The target is a bacterial Fe-S cluster protector protein: MAEVTCARCEKVGPALDHLPMAGARGTLVRSRICVPCWELWVEESKLLINHHGIEVADPQQRKRLYPIMAEFLKLPEL

The starting binder is an antibody Fv with a heavy and a light variable domain: VH: EVQLQQSGPELVKPGASVKISCKTSGYTFKIYDMYWVKQSLGKSLEWIGGNFPRLGMITYKQFFKGKATLTVDKSSSTAYMELRSLTSEDSAVYYCARDKEIRTYVYSFWGQGTSVTVSS VL: DIVMTQSQKFMSTSVGDRVSVTCKSSQNVKNVVAWYQQKPGQSPKALIYSASKRHSGVPDHFTGSGSGTDFTLTISNVQSADLAEYFCQQLYSATDTFGGGTKLEIK

Here is the predicted structure of the unmutated complex.
Amino acid sequence: MAEVTCARCEKVGPALDHLPMAGARGTLVRSRICVPCWELWVEESKLLINHHGIEVADPQQRKRLYPIMAEFLKLPEL
Amino acid sequence: EVQLQQSGPELVKPGASVKISCKTSGYTFKIYDMYWVKQSLGKSLEWIGGNFPRLGMITYKQFFKGKATLTVDKSSSTAYMELRSLTSEDSAVYYCARDKEIRTYVYSFWGQGTSVTVSS
Amino acid sequence: DIVMTQSQKFMSTSVGDRVSVTCKSSQNVKNVVAWYQQKPGQSPKALIYSASKRHSGVPDHFTGSGSGTDFTLTISNVQSADLAEYFCQQLYSATDTFGGGTKLEIK
């Protein structure tokens, strides 16, 4: 399993074995974020979606999550 | 320190509208999410809705759809709630409130309240 | 909407006592529960978030516990300044439902 020095937790850990999302954002996450920190974001995003009533089928609402994800994962915004 | 300053008391007749303002002061925030809460005399807190500009969303409790309209003016850091077609059932103290950060899930800051009295 | 129930509307106690205010949700809200104190004539003030974490500046004699559907705010060594009404709130769903409140009276 490939490893990464995680941008969020700053530890060496397992890298994702697939793109978690399409495009450059998915490549950035796979190259910079360990599996445990990605799983923390997945859980946090479920709470954000549920608490704010985000319609995940609406691309405009879904795209508004990206700056929040970047902040959470300590990644640059694209 | 973050403070929420609401507009003053309103005494209005049935059928009128009021627009309550809630201005945020303090330099530590870039989040302008705002929640609104109703408290009738001697009663519990009742959630009205929230305006989430960073997410591009506004959510209302079903009962308040058509009654309340939430807006935000980012340039003045002021949130507004307009209540329309007022009746005596709308007489209450209304609060604006907000979380410190989008992810802490608590109303960290509350306005002082705006008393609305609908006279018969 | 998720209903938050505070079964006791009034509680009476003395300085130095320990009291527990309970709150029950109609659905699993995980730990996404906050507690507020409202003193007479004042706005609510946050005490607890995430069921058990104290908000900044809150004295450590306020403790929160619970998860899922059953939640408790415990006030140890009650002080006269704790005369207030206490509300729970769930923020798990898109409608942020409050409990009915528990009014604490100090003898």
């Amino acid at each position: 399993m490939a490893e990464v020095t995680c941008a969020r937790c700053e530890k060496v850990g397992p890298a994702l074995d697939h793109l978690p999302m399409a495009g450059a954002r998915g490549t950035l996450v796979r190259s910079r974020i360990c599996v445990p920190c990605w799983e923390l974001w997945v859980e946090e995003s479920k709470l954000l979606i549920n608490h704010h009533g985000i319609e995940v089928a609406d691309p405009q609402q879904r795209k508004r999550l990206y700056p929040i994800m970047a902040e959470f994962l300590k990644l640059p915004e694209l | 320190e973050v403070q929420l300053q609401q507009s003053g008391p309103e005494l209005v007749k049935p059928g009128a509208s009021v627009k309550i303002s809630c201005k945020t002061s303090g330099y530590t925030f870039k989040i302008y999410d705002m929640y609104w809460v109703k408290q009738s005399l001697g009663k519990s807190l009742e959630w009205i809705g929230g305006n989430f500009p960073r997410l591009g969303m506004i959510t209302y409790k079903q009962f308040f759809k058509g009654k309340a309209t939430l807006t935000v003016d980012k340039s003045s850091s002021t949130a507004y709630m307009e209540l329309r077609s007022l009746t005596s059932e709308d007489s209450a103290v209304y609060y604006c409130a907000r979380d410190k950060e989008i992810r802490t899930y608590v109303y960290s800051f509350w306005g002082q309240g705006t008393s609305v009295t609908v006279s018969s | 909407d998720i209903v938050m129930t505070q079964s006791q509307k009034f509680m009476s106690t003395s300085v130095g006592d320990r009291v527990s205010v309970t709150c029950k949700s109609s659905q699993n809200v995980k730990n996404v529960v906050a507690w507020y104190q409202q003193k007479p004539g004042q706005s609510p003030k946050a005490l607890i978030y995430s069921a058990s974490k104290r908000h900044s500046g809150v004295p450590d004699h306020f403790t929160g516990s619970g998860s899922g559907t059953d939640f408790t705010l415990t006030i140890s060594n009650v002080q006269s300044a704790d005369l207030a009404e206490y509300f729970c709130q769930q923020l798990y769903s898109a409608t942020d439902t409050f409990g009915g409140g528990t009014k604490l009276e100090i003898k």

The site is mostly helical. One stretch carries Trp41, Glu44, Leu47, Leu48, Asn50, His51 and His52, a loop supplies Gly53 and Ile54, and a second stretch carries Gln61, Arg64, Leu65, Ile68, Glu71 and Phe72. Binder residues are always marked heavy or light and numbered sequentially along each chain; unmarked residues are the target's.

All structures and binding changes here are computed, with nothing measured in the lab. Each round edits the current lead, initially the starting design, and is compared with it.

What happens when heavy aspartate 33 goes to serine and heavy tyrosine 105 to leucine? The aspartate grazes His52, while the tyrosine hydrogen-bonds to Glu44 and the Leu48 backbone and rests against Leu47 and His51. The design ranks about the same, and the current lead stays. The serine makes no steady contact and the leucine keeps only His51, suggesting that the tyrosine's hydrogen bonds are dispensable.

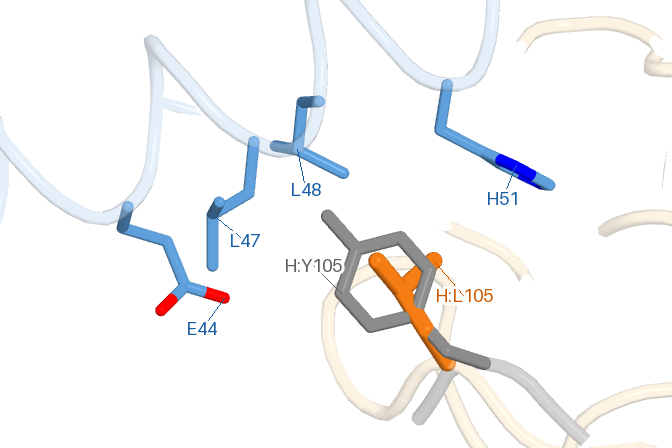
Heavy tyrosine 105 to leucine near Glu44, Leu47, Leu48 and His51, with the old side chain gray, the new one orange and target residues blue. In every panel, a dashed line is a polar contact in that particular model; a bond that most other predictions lack is treated as absent in the text.

How do heavy glycine 56 to aspartate and light alanine 94 to glycine fare? The glycine brushes Arg64, and the alanine forms a backbone-to-backbone hydrogen bond with Asn50. Predicted affinity is lower, so both are dropped. The aspartate hardly reaches Arg64, and light Gly94 bonds to the His51 backbone instead. Glycine may loosen this loop, though neither edit is isolated here.

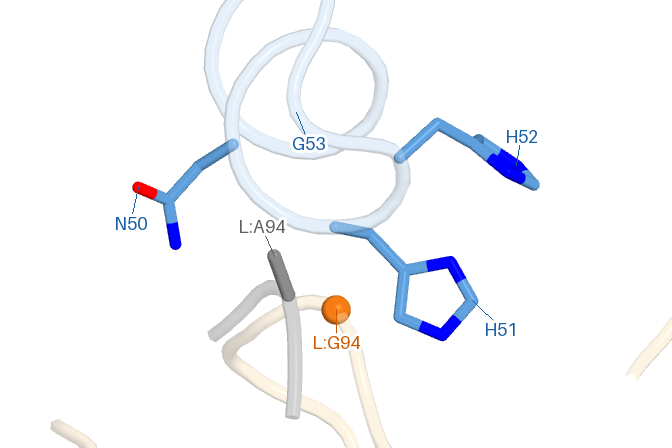
Light alanine 94 to glycine, with Asn50, His51, His52 and Gly53.

What about heavy tyrosine 35 to glutamine, proline 53 to valine and arginine 54 to aspartate? The tyrosine packs against and hydrogen-bonds to His51, the proline has no steady contact, and the arginine forms a salt bridge with Glu71. This variant ranks far worse and is discarded. It cannot be placed reliably on the target, so its contacts are unknown. An aspartate facing Glu71 could turn attraction into repulsion, but the other edits may contribute.

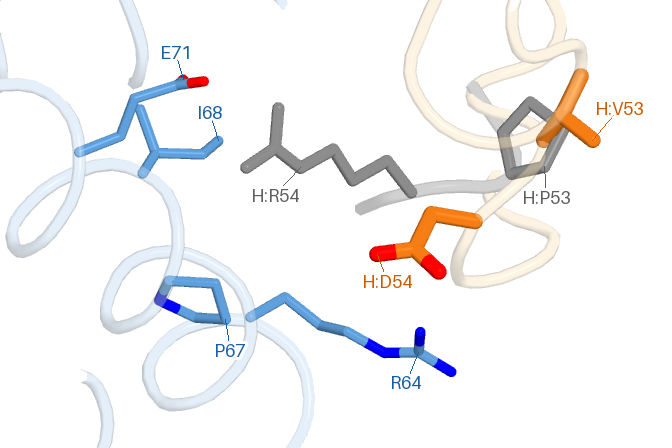
Heavy arginine 54 to aspartate and proline 53 to valine, laid onto the earlier design's pose near Arg64, Pro67, Ile68 and Glu71.

What does heavy phenylalanine 52 to tyrosine do? The phenylalanine lies against His52. Predicted affinity is higher, and this becomes the current lead. The tyrosine lies against the same histidine with no new hydrogen bond, so the contacts leave the gain unexplained.

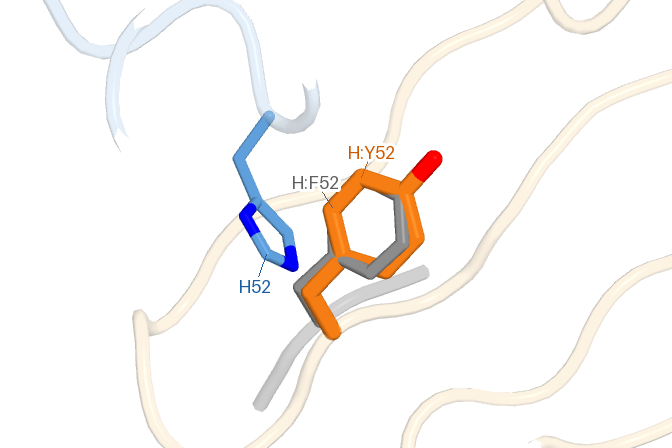
Heavy phenylalanine 52 to tyrosine, beside His52.

Where do heavy arginine 103 to phenylalanine and light aspartate 96 to histidine take the design? The arginine leans on Glu44 and Phe72, and the aspartate now only skims His51. The pair ranks higher, and both edits are carried forward. Heavy Phe103 adds Trp41, Leu48 and Ile68 to the arginine's partners, a largely nonpolar patch that should suit an uncharged ring. Light His96 packs against His51 and hydrogen-bonds to its side chain and backbone. Either edit, or both, could supply the gain.

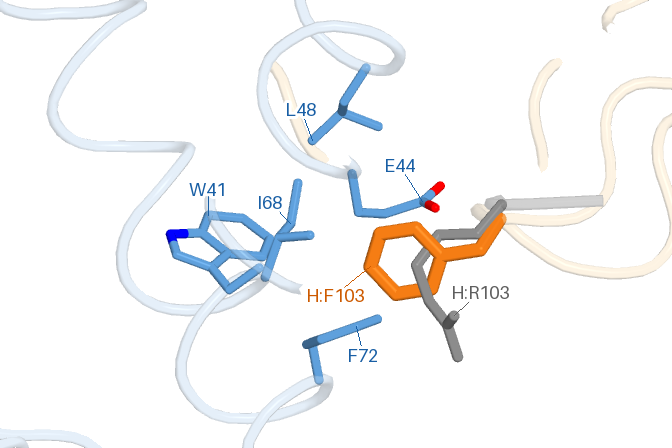
Heavy arginine 103 to phenylalanine, among Trp41, Glu44, Leu48, Ile68 and Phe72.

How does the interface respond to heavy leucine 55 to arginine? The leucine nestles against His52, Ile54 and Ile68. Predicted affinity is much lower, and the leucine stays. The arginine keeps His52 and Ile68 and makes a backbone hydrogen bond to Arg64, but loses Ile54. A positive charge is probably unwelcome among nonpolar side chains and so near Arg64.

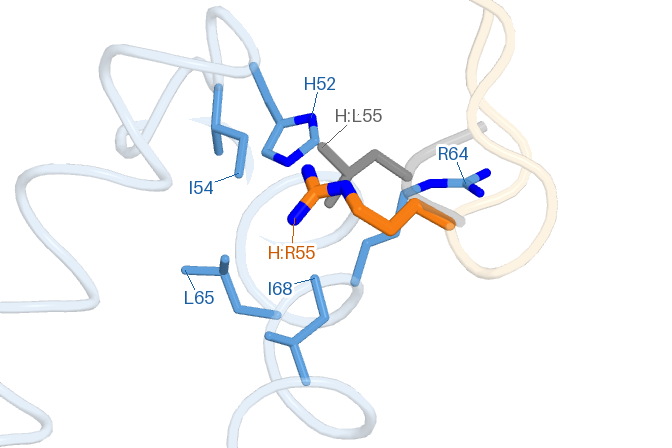
Heavy leucine 55 to arginine, with His52, Ile54, Arg64, Leu65 and Ile68.

What follows from heavy leucine 55 to proline, heavy isoleucine 102 to threonine and light serine 93 to glycine? The leucine touches His52, Ile54 and Ile68, the isoleucine touches Leu48 and Ile68, and the serine grazes Asn50 and His51. The combination ranks worse and is set aside. The proline trades Ile68 for Arg64, the threonine swaps its packing for a hydrogen bond to Glu71, and the glycine remains peripheral. Lost nonpolar contact is a plausible cause.

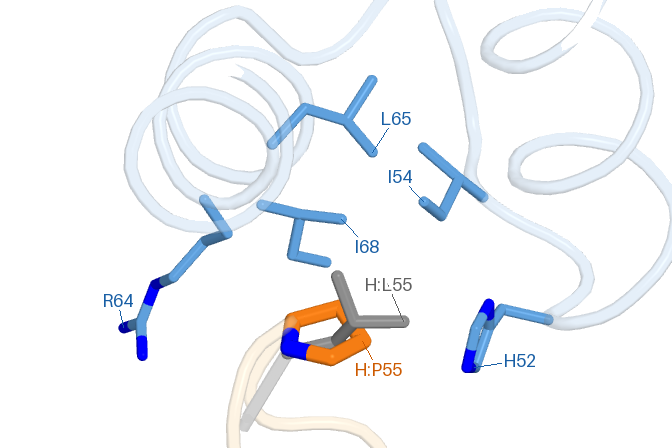
Heavy leucine 55 to proline, with His52, Ile54, Arg64, Leu65 and Ile68.

And heavy aspartate 33 to alanine, heavy proline 53 to aspartate and light tyrosine 92 to glutamine? In the current lead, the aspartate hydrogen-bonds to His52 and the proline brushes Arg64. The tyrosine covers Leu47 and bonds to Asn50 and the His51 backbone. Predicted affinity comes out lower, and none is kept. Neither new heavy residue holds a contact, and light Gln92 retains only the backbone bond. Uncovering Leu47 and shedding hydrogen bonds may both matter.

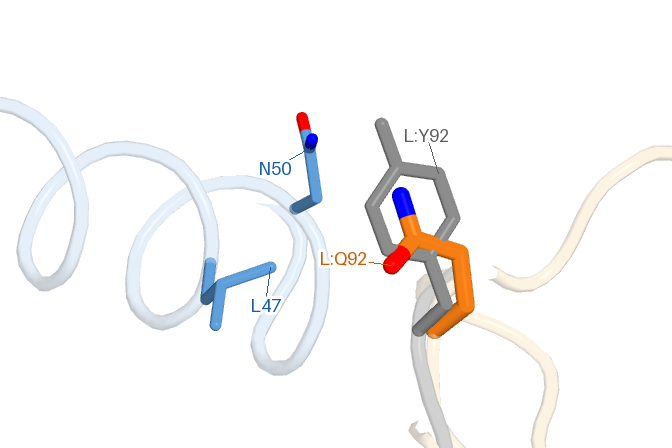
Light tyrosine 92 to glutamine, beside Leu47 and Asn50.

What comes of heavy tyrosine 32 to histidine, threonine 104 to isoleucine and tyrosine 105 to phenylalanine? Only heavy Tyr105 has steady contacts, bonding to Glu44 and resting on Leu47 and His51. The design ranks better and takes over as the current lead with all three edits. Heavy Phe105 gives up the Glu44 bond and packs against Leu47, Leu48 and His51, a surface that may prefer a nonpolar ring. The other two still make no steady contact but could help indirectly.

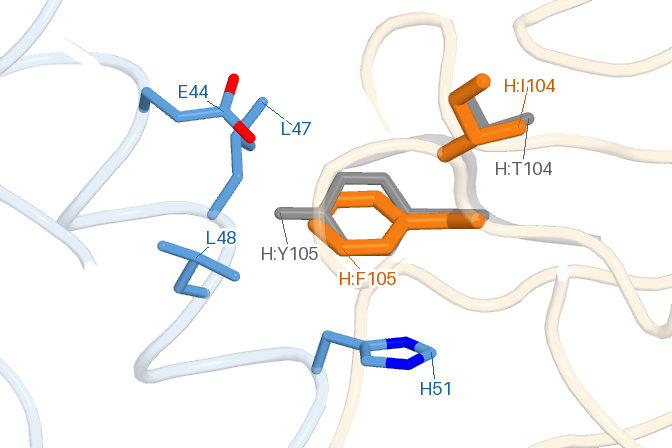
Heavy tyrosine 105 to phenylalanine and threonine 104 to isoleucine, near Glu44, Leu47, Leu48 and His51.

How do heavy arginine 54 to isoleucine, heavy phenylalanine 103 to tyrosine and light tyrosine 92 to phenylalanine compare? The arginine pairs with Glu71, the phenylalanine spans Glu44, Leu48, Ile68, Glu71 and Phe72, and the tyrosine engages Leu47, Asn50 and His51. This round ranks lower, leaving the current lead in place. Heavy Ile54 exchanges the salt bridge for packing on Ile68, heavy Tyr103 keeps only Glu44, and light Phe92 loses the Asn50 bond. The added hydroxyl may fit the nonpolar patch poorly, though any of these losses could count.

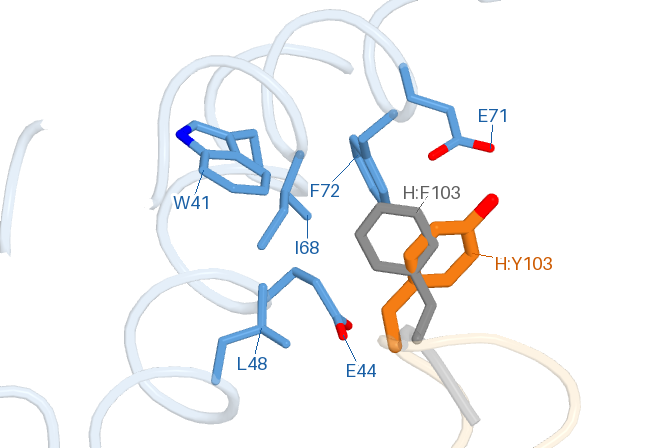
Heavy phenylalanine 103 to tyrosine, with Trp41, Glu44, Leu48, Ile68, Glu71 and Phe72.

What is the effect of heavy glycine 56 to threonine? The glycine only skims Arg64. Predicted affinity is essentially unchanged, and the edit is not adopted. The threonine hydrogen-bonds to Arg64, but at the rim of the site such a bond may do little more than replace one to water.

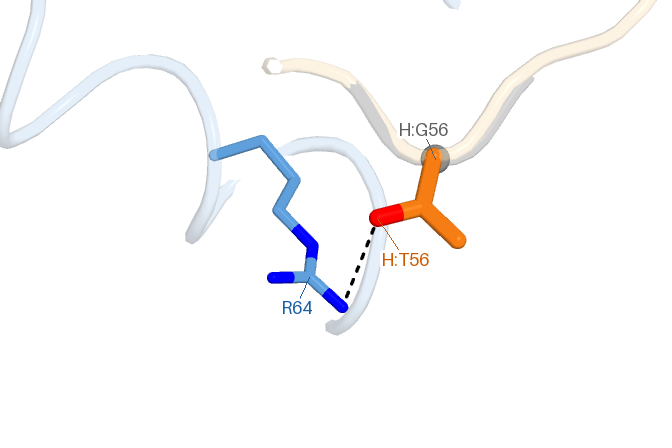
Heavy glycine 56 to threonine, beside Arg64.

What if heavy phenylalanine 103 goes to leucine and light histidine 96 to threonine? The phenylalanine fills the patch around Leu48, Ile68 and Phe72, and the histidine grips His51. The variant ranks far lower and is dropped. The leucine gains Trp41 but loses Ile68 and Glu71, the threonine has no steady contact, and heavy Tyr35 also loses its bond to His51. The loosened hold on His51 is a likely contributor, although the smaller leucine may share the cost.

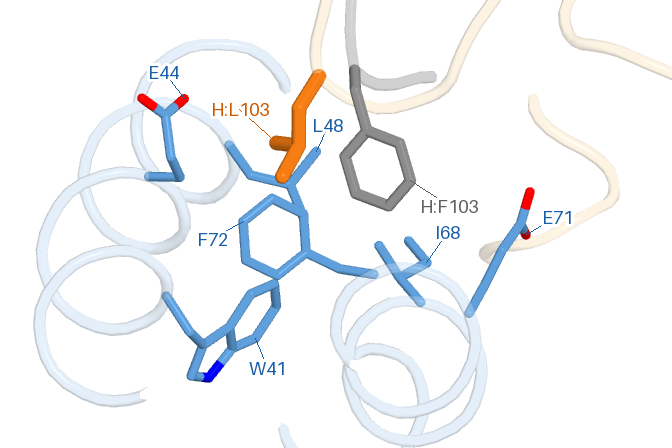
Heavy phenylalanine 103 to leucine, with Trp41, Glu44, Leu48, Ile68, Glu71 and Phe72.

How does the design fare with heavy phenylalanine 29 to serine, phenylalanine 103 to arginine and phenylalanine 105 to proline? The first has no steady contact, the second occupies the Leu48, Ile68 and Phe72 patch, and the third covers Leu47, Leu48 and His51. Predicted affinity is lower, so all three rings stay. The serine remains off the target, the arginine keeps every partner except Glu71, and the proline touches only His51. Charge in a nonpolar patch or altered loop shapes could be responsible.

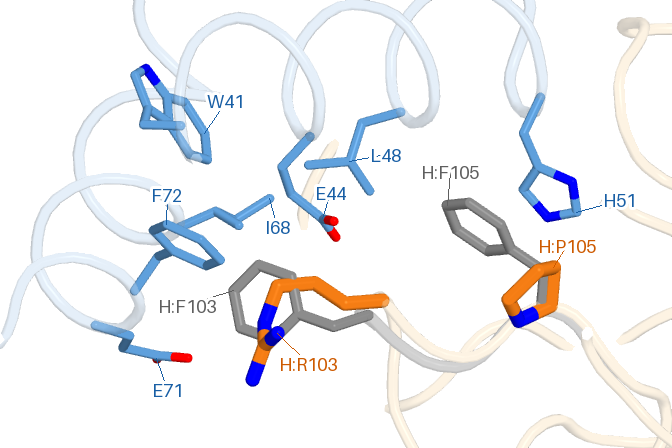
Heavy phenylalanine 103 to arginine and phenylalanine 105 to proline, near Trp41, Glu44, Leu48, His51, Ile68, Glu71 and Phe72.

What about heavy tyrosine 35 to glutamine together with heavy phenylalanine 105 to histidine? The tyrosine hydrogen-bonds to His51, and the phenylalanine lies across Leu47, Leu48 and His51. The pair ranks worse and is not kept. The glutamine makes no steady contact, and the histidine meets only His51. The missing hydrogen bond and a more polar ring beside the leucines are both plausible causes.

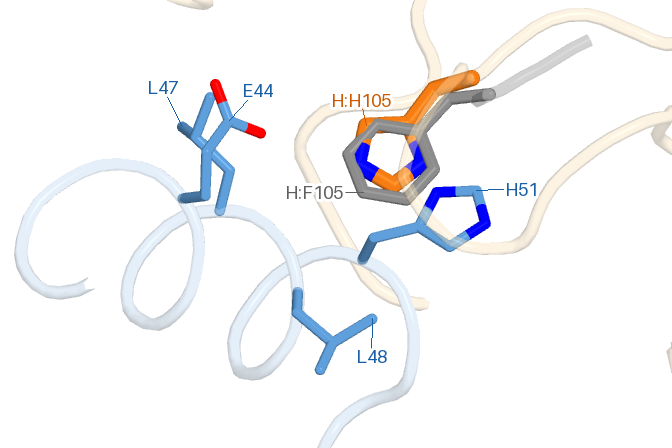
Heavy phenylalanine 105 to histidine, with Glu44, Leu47, Leu48 and His51.

Where do heavy leucine 55 to phenylalanine and heavy phenylalanine 105 to isoleucine leave things? The leucine now touches His52 and Ile54, and the phenylalanine touches Leu47, Leu48 and His51. The ranking is roughly level, so the current lead holds. Heavy Phe55 extends to Arg64, Leu65 and Ile68, while heavy Ile105 keeps only His51. A gain may offset a loss, or both positions may simply tolerate sizeable nonpolar side chains.

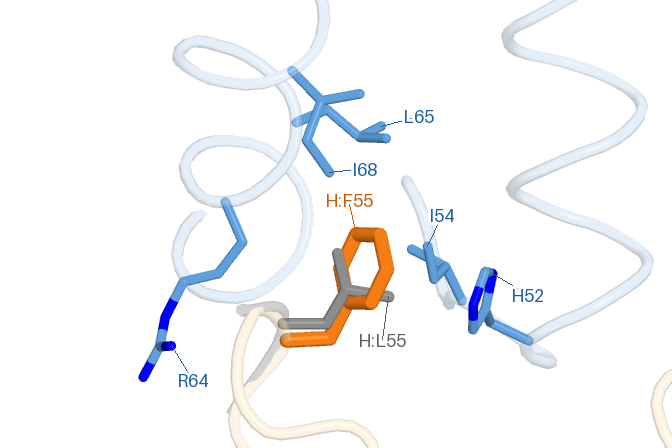
Heavy leucine 55 to phenylalanine, with His52, Ile54, Arg64, Leu65 and Ile68.

What results from heavy aspartate 33 to glutamate, tyrosine 35 to asparagine and tyrosine 52 to phenylalanine? The aspartate bonds to His52, heavy Tyr35 bonds to His51, and heavy Tyr52 rests on His52. Predicted affinity is lower, and the edits are dropped. The glutamate bonds to His51 and packs against His52, the asparagine has no steady contact, and the phenylalanine stays on His52. Undoing the earlier gain at heavy 52 probably contributes, as may losing heavy Tyr35.

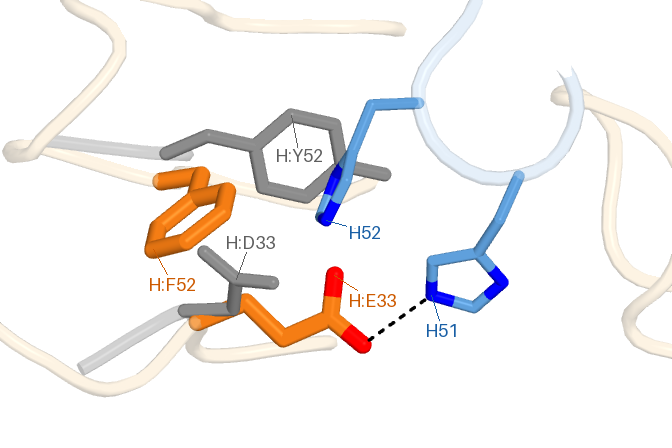
Heavy aspartate 33 to glutamate and tyrosine 52 to phenylalanine, beside His51 and His52.

How do heavy leucine 55 to glutamine and light leucine 91 to threonine perform? The heavy leucine sits against His52 and Ile54, and the light one packs on His51 and bonds to it through its backbone. The design ranks lower and is passed over. The glutamine keeps Ile54, loses His52 and bonds to the Gln61 backbone, while the threonine adds a bond to His51. The new hydrogen bonds apparently fail to repay the loss of nonpolar bulk.

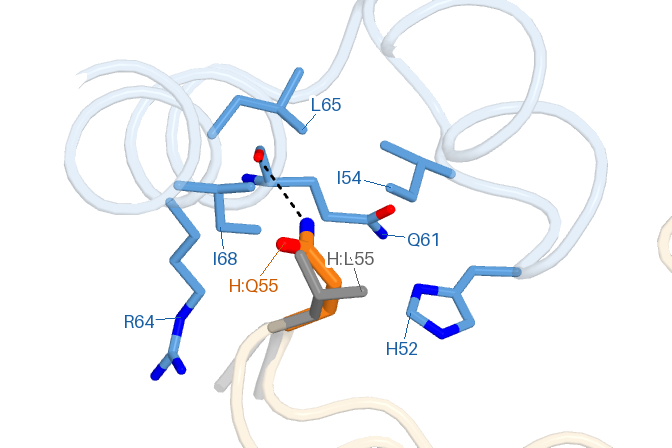
Heavy leucine 55 to glutamine, with His52, Ile54, Gln61, Arg64, Leu65 and Ile68.

What does heavy glycine 56 to aspartate do by itself? The glycine makes only glancing contact with Arg64. Predicted affinity barely moves, and the glycine stays. The aspartate packs against Arg64 and forms a salt bridge, which may be too exposed to add much. This hints that light alanine 94 to glycine caused the earlier drop, although the surrounding design has since changed.

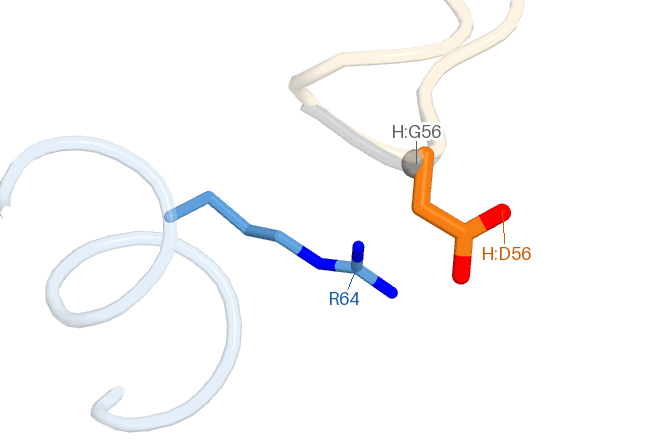
Heavy glycine 56 to aspartate, beside Arg64.

The best design overall carries heavy His32, Tyr52, Phe103, Ile104 and Phe105 and light His96. It ranks far better than the start, with a confidently predicted interface: VH: EVQLQQSGPELVKPGASVKISCKTSGYTFKIHDMYWVKQSLGKSLEWIGGNYPRLGMITYKQFFKGKATLTVDKSSSTAYMELRSLTSEDSAVYYCARDKEIFIFVYSFWGQGTSVTVSS VL: DIVMTQSQKFMSTSVGDRVSVTCKSSQNVKNVVAWYQQKPGQSPKALIYSASKRHSGVPDHFTGSGSGTDFTLTISNVQSADLAEYFCQQLYSATHTFGGGTKLEIK

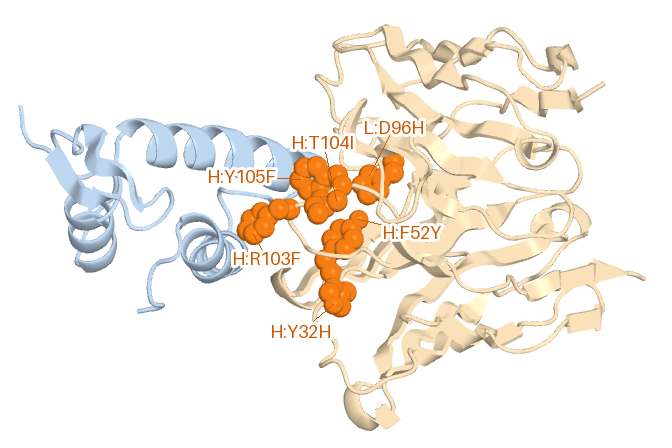
The whole final complex, with the target pale blue, the binder pale orange and side chains that differ from the start as orange spheres.

So what does this target want from a binder? The predictions favor a close hold on its paired histidines. His51 is met by hydrogen bonds from heavy Tyr35, light His96 and the backbones of light Leu91 and Tyr92, while His52 is met by heavy Asp33 and Tyr52. At heavy 52, tyrosine ranks above phenylalanine, the only gain traced to a single edit.

Around that center they favor nonpolar packing: phenylalanine at heavy 103 against Leu48, Ile68 and Phe72, phenylalanine at heavy 105 against Leu47 and Leu48, and leucine or perhaps phenylalanine at heavy 55 against Ile54. Leucine and isoleucine also appear tolerable at heavy 105. The best design retains heavy Arg54 paired with Glu71, heavy Ile102 against Ile68, and light Tyr92 and Ala94 bonded to Asn50.

The predictions most clearly disfavor arginine at heavy 55. With less certainty, because the edits come in groups, they disfavor glutamine or proline there, replacing heavy Tyr35, Arg54 or Phe103 or light Tyr92 or His96, and putting glycine at light 94. Extra polar bonds to Arg64 from heavy 56 bring no predicted gain.